Client: The target is phosphoglycolate phosphatase from an unclassified Okeania, possibly just one domain: MAKIRLLKISKTENIQPEEIVYIGDEARDISASKKAKVKVIAVTWGFNSREVLSDYQPDALVDKPEELMAVINNF

The starting antibody Fv, numbered sequentially along each chain, is: VH: QVQLQQSRAELARPGASVKMSCKASGYTFTDHAMQWVKQRPGQALEWIGYISPENGYTKNNQKFKDKATLTADKSSSTAYMQLSSLTSDDSAVYYCARGFYGLRYWGQGTTLTVSS VL: DIVLTQSPAILSVTPGDSVSLSCRASQSVFSHLHWYQQRSHESPRLLITYASSLYSGIPSRFSGNGSGTDFTLNINSVETEDFGMYFCQQAFLRPTTFGGGTKLEIK

Computed backbone of the complex, before any changes:
Amino acid sequence: MAKIRLLKISKTENIQPEEIVYIGDEARDISASKKAKVKVIAVTWGFNSREVLSDYQPDALVDKPEELMAVINNF
Amino acid sequence: QVQLQQSRAELARPGASVKMSCKASGYTFTDHAMQWVKQRPGQALEWIGYISPENGYTKNNQKFKDKATLTADKSSSTAYMQLSSLTSDDSAVYYCARGFYGLRYWGQGTTLTVSS
Amino acid sequence: DIVLTQSPAILSVTPGDSVSLSCRASQSVFSHLHWYQQRSHESPRLLITYASSLYSGIPSRFSGNGSGTDFTLNINSVETEDFGMYFCQQAFLRPTTFGGGTKLEIK
């Protein structure tokens, strides 16, 4: 299940990898984002369980869509 | 049974460095991050950071980025934390723990005393 | 950083009493709050995950409730082994932070 979204967290013209947020539901989403030095939010309502996702140490772990904006705004 | 066995208490002088260990057993060491937590008497616990033993990736609380260095040895299933430039504020009990979205397994703690 | 404020600092009770311990967050952590017990000279022990989920092996006299900024740990009919420190932890935003604790003591 692809939940790929690249969110710009800065309004500047020069986007750095640390200014991008990836949202995914699989452990491989977390691993790929860390290699690309892109922040990753893991969501628990998709493919992998909360326990699996947490083992890859995402930048945030969220249980509901309304939590996403709070995490993004705090980046 | 998951067990986290930490090294013995340390006594150090200001300015020195110490390296403490956390030996894991009862699970596949490389499958789980290892967290480190500081506990000073009368103060809240503080998260120091974690290490992913599989690839050596670390993330530290910004407060500890110049204080704590986290490493792991896969062959001995042991995580390490080195504390540098010690001051009296570094005197505390240090725990290794497994988890994060509840810390489920805890070592017994290593007490560090920094005195002149 | 998200500040967690626990109250009361000390709670003195007799075994058999029922008690509630408070944890208040400086901003919403939704349900990403966990509770720990720490007896004297011991490591912390996980009690409750995600505000209300009882961790495996924890007695049912422990329960948790709340969301957002206000959370409560309940102990129904305190037993002698329950005396010690209780901490909350938020794991919503990094760095994860802990409350200062409530000491549950006899009398």

Consultant: Structures and outcomes alike are computed rather than measured, with each mutation's effect inferred from how a structure prediction model rates the interface.

Client: The first variant pairs heavy Y50F with light H32Y. Heavy Y50 packs against target Q57, and light H32 hydrogen-bonds to target E67. What happens?

Consultant: Predicted binding is greatly reduced, and the model cannot place the antibody reliably. Tyrosine may be too long to keep histidine's bond to E67, though the hydroxyl lost from heavy Y50 could also matter.

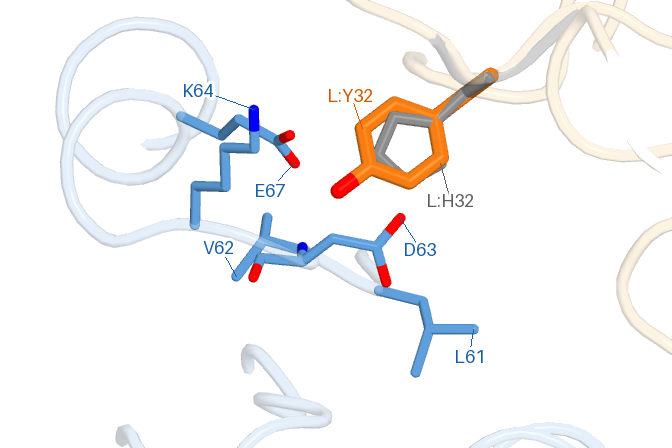
Light H32Y overlaid on the starting pose near target L61, V62, D63, K64 and E67, with the old side chain gray, the new orange and the target blue. These views use one predicted model apiece and draw its polar contacts as dashes; the discussion ignores those that don't recur across predictions.

Client: What about heavy Y101F with light F30Y? Heavy Y101 rests on target S54 and L61, and light F30 on target E66 and E67.

Consultant: Predicted binding is essentially unchanged, so the start remains the running best. Heavy F101 adds target P58 and A60 to its contacts, while light Y30 packs as before. Target Q57 trades heavy Q35 and Y50 for heavy S52. Gains and losses may cancel.

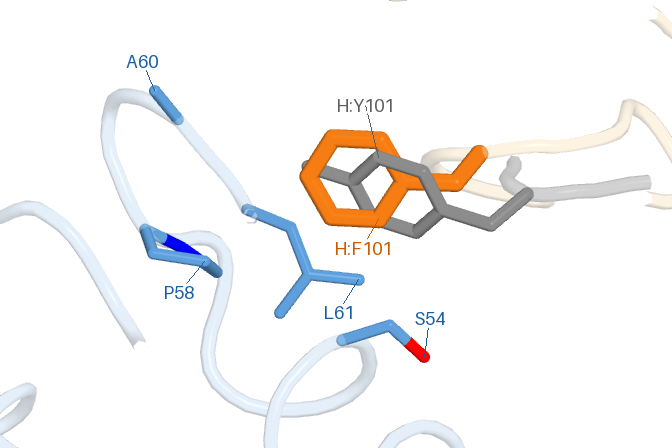
Heavy Y101F beside target S54, P58, A60 and L61.

Client: And heavy D31H with light F30Q? Heavy D31 only grazes target D55, while light F30 lies against target E66 and E67.

Consultant: This is a far poorer predicted binder, with no dependable pose. Glutamine may lack the flat surface that covers those glutamates' carbon stems, but the heavy mutation could contribute.

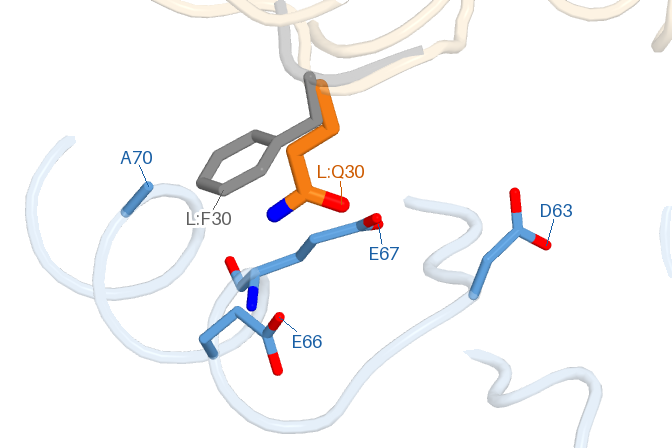
Light F30Q overlaid on the starting pose near target D63, E66, E67 and A70.

Client: Suppose heavy D31R, again beside target D55, comes with light L93H, where leucine packs on target V71 and N74?

Consultant: The pair is expected to reduce affinity sharply, and the pose becomes uncertain. Arginine might seem suited to D55, but any benefit could be outweighed by putting polar histidine against the valine.

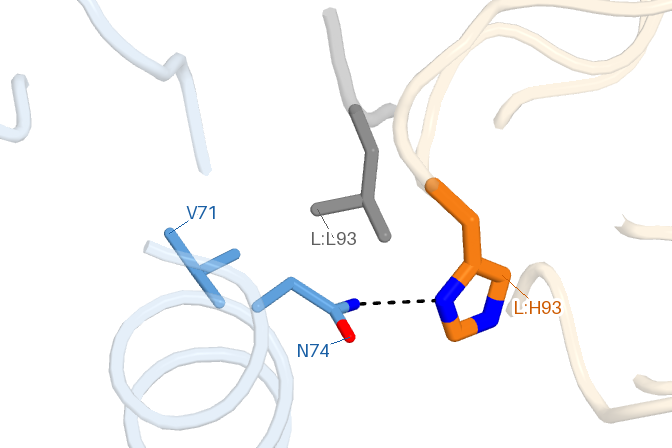
Light L93H beside target V71 and N74.

Client: How do light H32K and Y50K fare? Light H32 bonds to target E67, and light Y50 both packs against and hydrogen-bonds to target R50.

Consultant: The variant is far inferior by the score and has no settled placement. Lysine could pair with E67, but the second lysine replaces an aromatic partner of R50 with a like charge, which plausibly repels it.

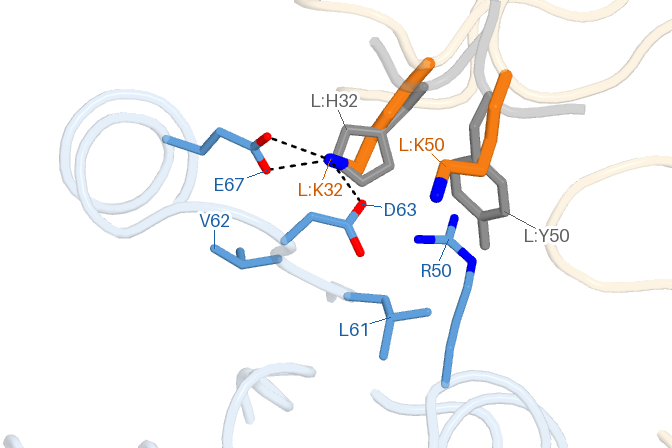
Light H32K and Y50K near target R50, L61, V62, D63 and E67.

Client: Take light F30T with light F92Y. The first phenylalanine covers target E66 and E67, the second target E67, A70 and V71.

Consultant: Expect a much weaker binder, with no trustworthy pose. Both rings lie on one target helix. Threonine may leave a gap there, and tyrosine's hydroxyl may fit poorly near the alanine and valine.

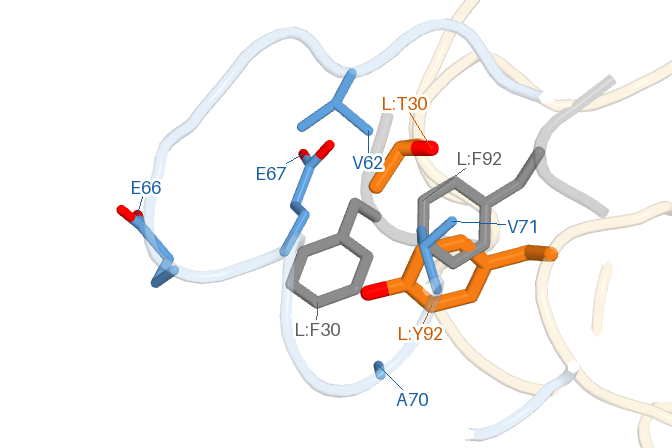
Light F92Y and F30T near target V62, E66, E67, A70 and V71.

Client: What if light H32Y, at the bond to target E67, accompanies heavy Q35E, where glutamine hydrogen-bonds to target Q57?

Consultant: Predicted binding is severely reduced, and the model finds no convincing arrangement. Light H32Y has now fared badly with two different partners, which makes it suspect, although heavy E35 may also bury an unpaired charge.

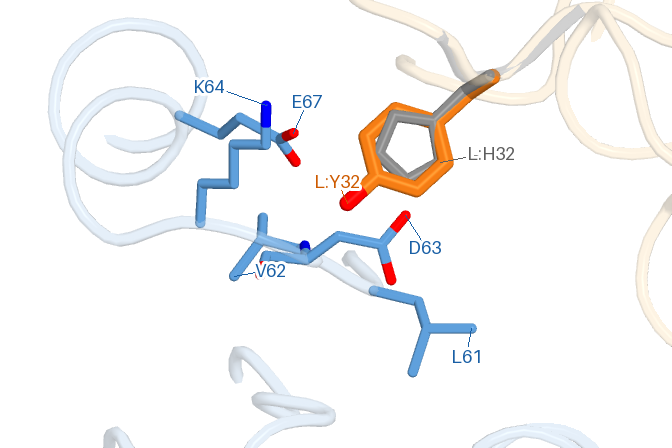
Light H32Y overlaid on the starting pose near target L61, V62, D63, K64 and E67.

Client: How about heavy Y57D with heavy Y101F? Heavy Y57 has no lasting target contact, and heavy Y101 touches target S54 and L61.

Consultant: Predicted binding is improved, and both mutations enter the running best. Heavy F101 again spreads over target S54, P58, A60 and L61, a largely nonpolar patch that should suit phenylalanine. Heavy F100 gains packing on S54 and P58, and heavy S52 replaces heavy Q35 and Y50 at target Q57, while light R94 loses its bond to the P58 backbone. Heavy D57 makes no steady contact, so its role is unexplained, and Y101F cannot take sole credit.

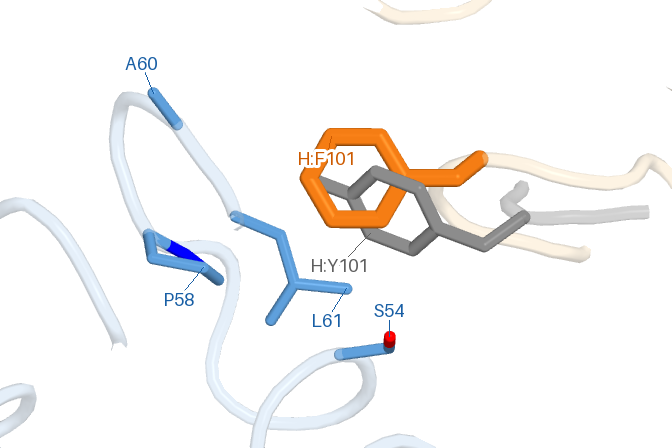
Heavy Y101F beside target S54, P58, A60 and L61.

Client: From there, what do heavy S52G and F101L do? The serine bonds to target Q57, and the phenylalanine covers that patch from S54 to L61.

Consultant: They make a poorer predicted binder. Glycine loses the hydrogen bond, and heavy L101 touches only target R50 and S54, perhaps being too small to span the patch. A new salt bridge from heavy K59 to target D59 apparently does not compensate.

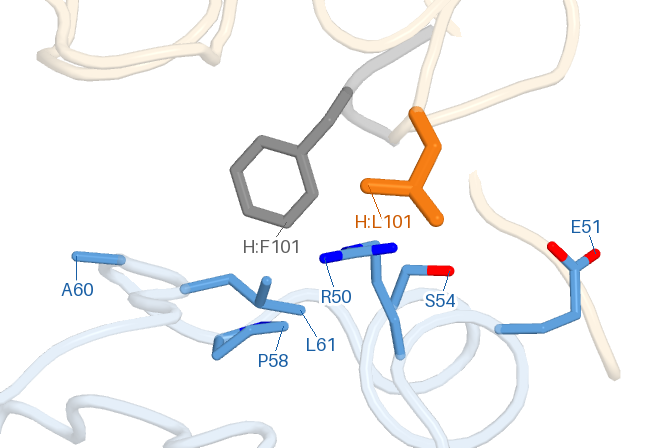
Heavy F101L near target R50, E51, S54, P58, A60 and L61.

Client: Consider heavy D31E with light F92D. Heavy D31 brushes target D55 and Q57, and light F92 sits on target E67, A70 and V71.

Consultant: Expected affinity is drastically reduced, with no reliable pose. The likelier cause is light D92, which strips away nonpolar packing and brings a negative charge toward E67.

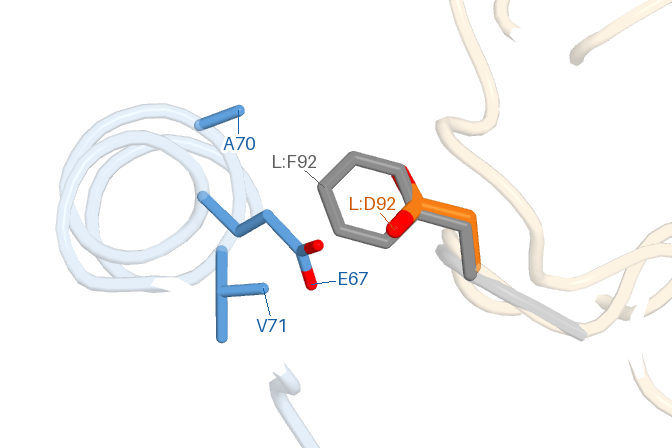
Light F92D overlaid on the earlier design's pose near target E67, A70 and V71.

Client: And heavy F101Y, on the patch around target L61, with light F30D, where the ring covers target E66 and E67?

Consultant: That is a much poorer predicted binder. Heavy Y101 keeps the packing and adds a hydrogen bond to the L61 backbone. Light D30, however, loses E66 and sits close to the like charge of E67, so repulsion is the more plausible explanation.

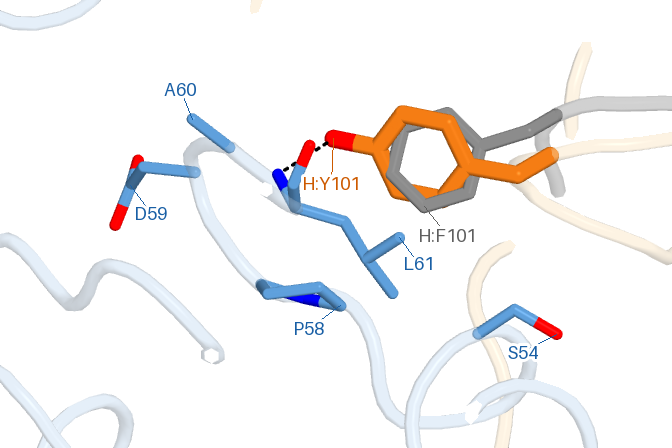
Heavy F101Y near target S54, P58, D59, A60 and L61.

Client: What of light F30Y, over the same target glutamates, with light L93R, where leucine meets target V71 and N74?

Consultant: By the score it is greatly inferior, and its placement is uncertain. Light F30Y appeared earlier without a net penalty, so suspicion falls on the long, charged arginine beside V71, though the backgrounds differ.

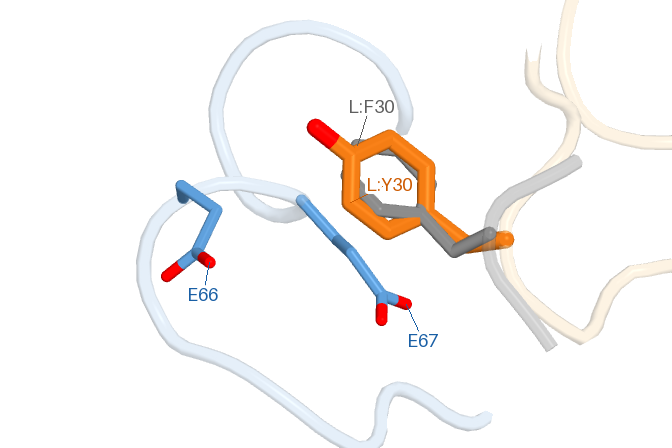
Light F30Y beside target E66 and E67.

Client: How do heavy F100M and G102K compare? Heavy F100 packs on target S54, Q57 and P58, while heavy G102 has no consistent contact.

Consultant: Together they are expected to enhance affinity, and both join the running best. Heavy M100 keeps S54 and Q57 but gives up P58, and heavy K102 forms a salt bridge with target E51. That charge pair is an appealing explanation, although methionine's flexibility may help too.

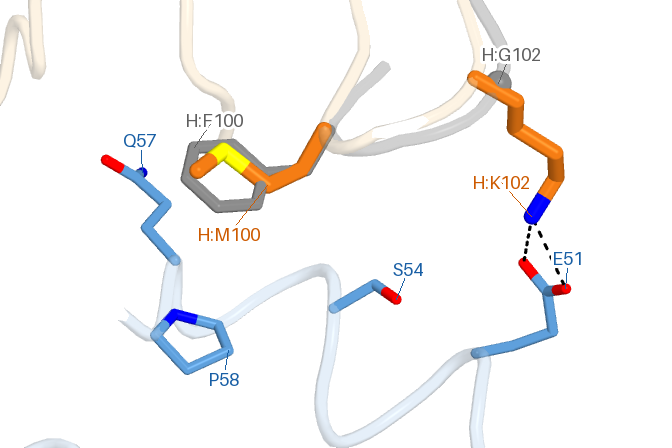
Heavy F100M and G102K near target E51, S54, Q57 and P58.

Client: On that background, what about heavy A33L and light L93M? The alanine packs on target Q57, the leucine on target V71 and N74.

Consultant: The result is expected to be a far weaker binder. Light M93 keeps N74 but loses V71. Heavy L33 still touches Q57, yet heavy S52 loses its bond there and heavy M100 leaves target S54. Crowding around Q57 and poorer cover of the valine could both contribute.

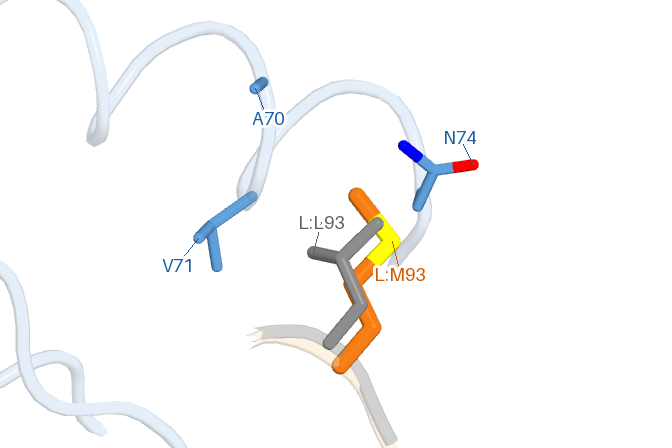
Light L93M near target A70, V71 and N74.

Client: And heavy M100F with light R94L? The methionine touches target S54 and Q57. The arginine now salt-bridges target D59 and bonds to its backbone, while its own backbone bonds to target N74.

Consultant: Predicted binding is heavily reduced. Heavy F100 packs on target Q57 and P58, and light L94 scarcely reaches D59. Since an earlier running best carried heavy F100, the lost arginine interactions are the likelier cause, and a new bond from heavy Y50 to target K34 does not offset them.

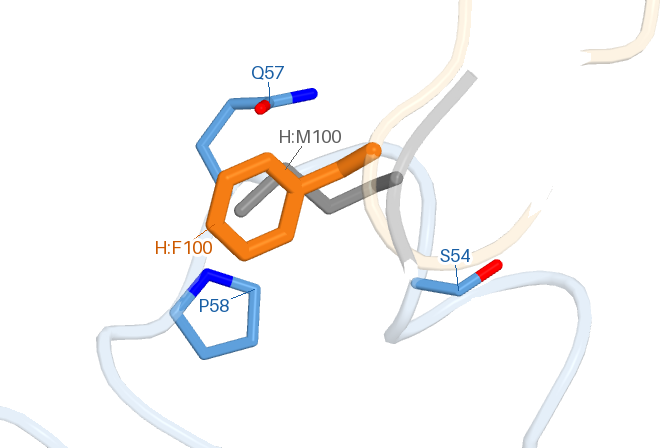
Heavy M100F beside target S54, Q57 and P58.

Client: What happens with heavy H32Y and F101L? The histidine now only skims target D55 and Q57, and the phenylalanine spans target S54, P58, A60 and L61.

Consultant: The variant is inferior by the score. Heavy Y32 packs on Q57, which gains bonds to the heavy backbone but loses heavy A33's packing and heavy S52's bond. Heavy L101 reaches only A60 and L61. Leucine again covers less than the ring, a plausible cost, though neither variant isolates it.

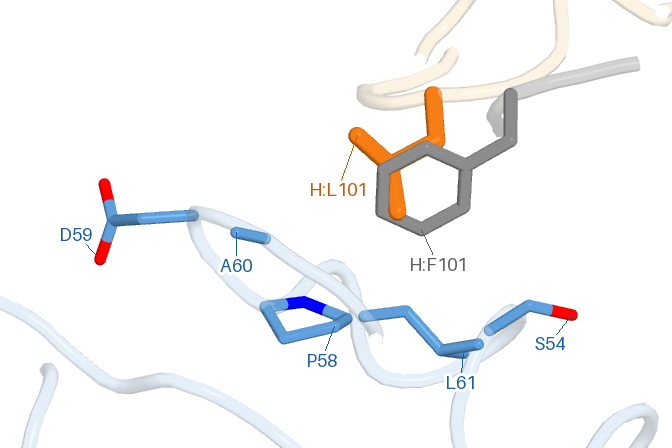
Heavy F101L near target S54, P58, D59, A60 and L61.

Client: Which design is best overall?

Consultant: The one carrying heavy Y57D, F100M, Y101F and G102K, with the light chain unaltered. It is a far better predicted binder than the start, with a confidently modelled interface: VH: QVQLQQSRAELARPGASVKMSCKASGYTFTDHAMQWVKQRPGQALEWIGYISPENGDTKNNQKFKDKATLTADKSSSTAYMQLSSLTSDDSAVYYCARGMFKLRYWGQGTTLTVSS VL: DIVLTQSPAILSVTPGDSVSLSCRASQSVFSHLHWYQQRSHESPRLLITYASSLYSGIPSRFSGNGSGTDFTLNINSVETEDFGMYFCQQAFLRPTTFGGGTKLEIK

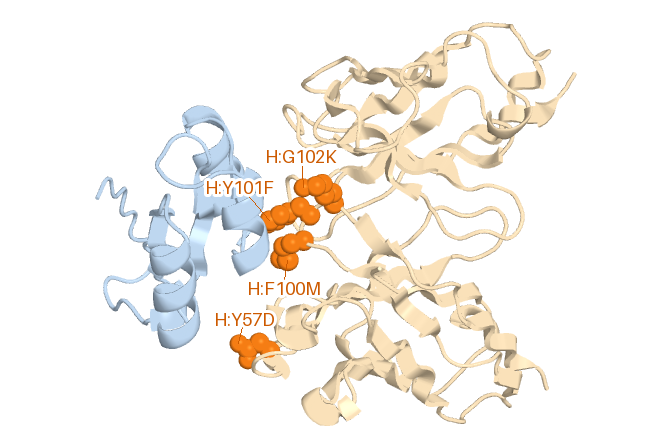
The final complex, with the target pale blue, the binder pale orange and side chains differing from the start as orange spheres.

Client: So what does this target want from a binder?

Consultant: On the heavy chain, the predictions favor an aromatic ring at 101 across target S54, P58, A60 and L61, with M100 alongside and positively charged K102 facing target E51. Small A33 and hydrogen-bonding S52 accommodate target Q57.

On the light chain, they favor a ring at 30, F92 and L93 against the target helix bearing E66, E67, A70, V71 and N74. Three polar partners complete the interface: H32 for target E67, Y50 for target R50 and R94 for target D59.

They disfavor acidic residues near target E67, positive charge against target R50, polar replacements beside target V71, extra bulk at heavy 33 and shrinking the rings at heavy 101 or light 30. Because every variant changes two residues, these preferences remain inferences from pairs.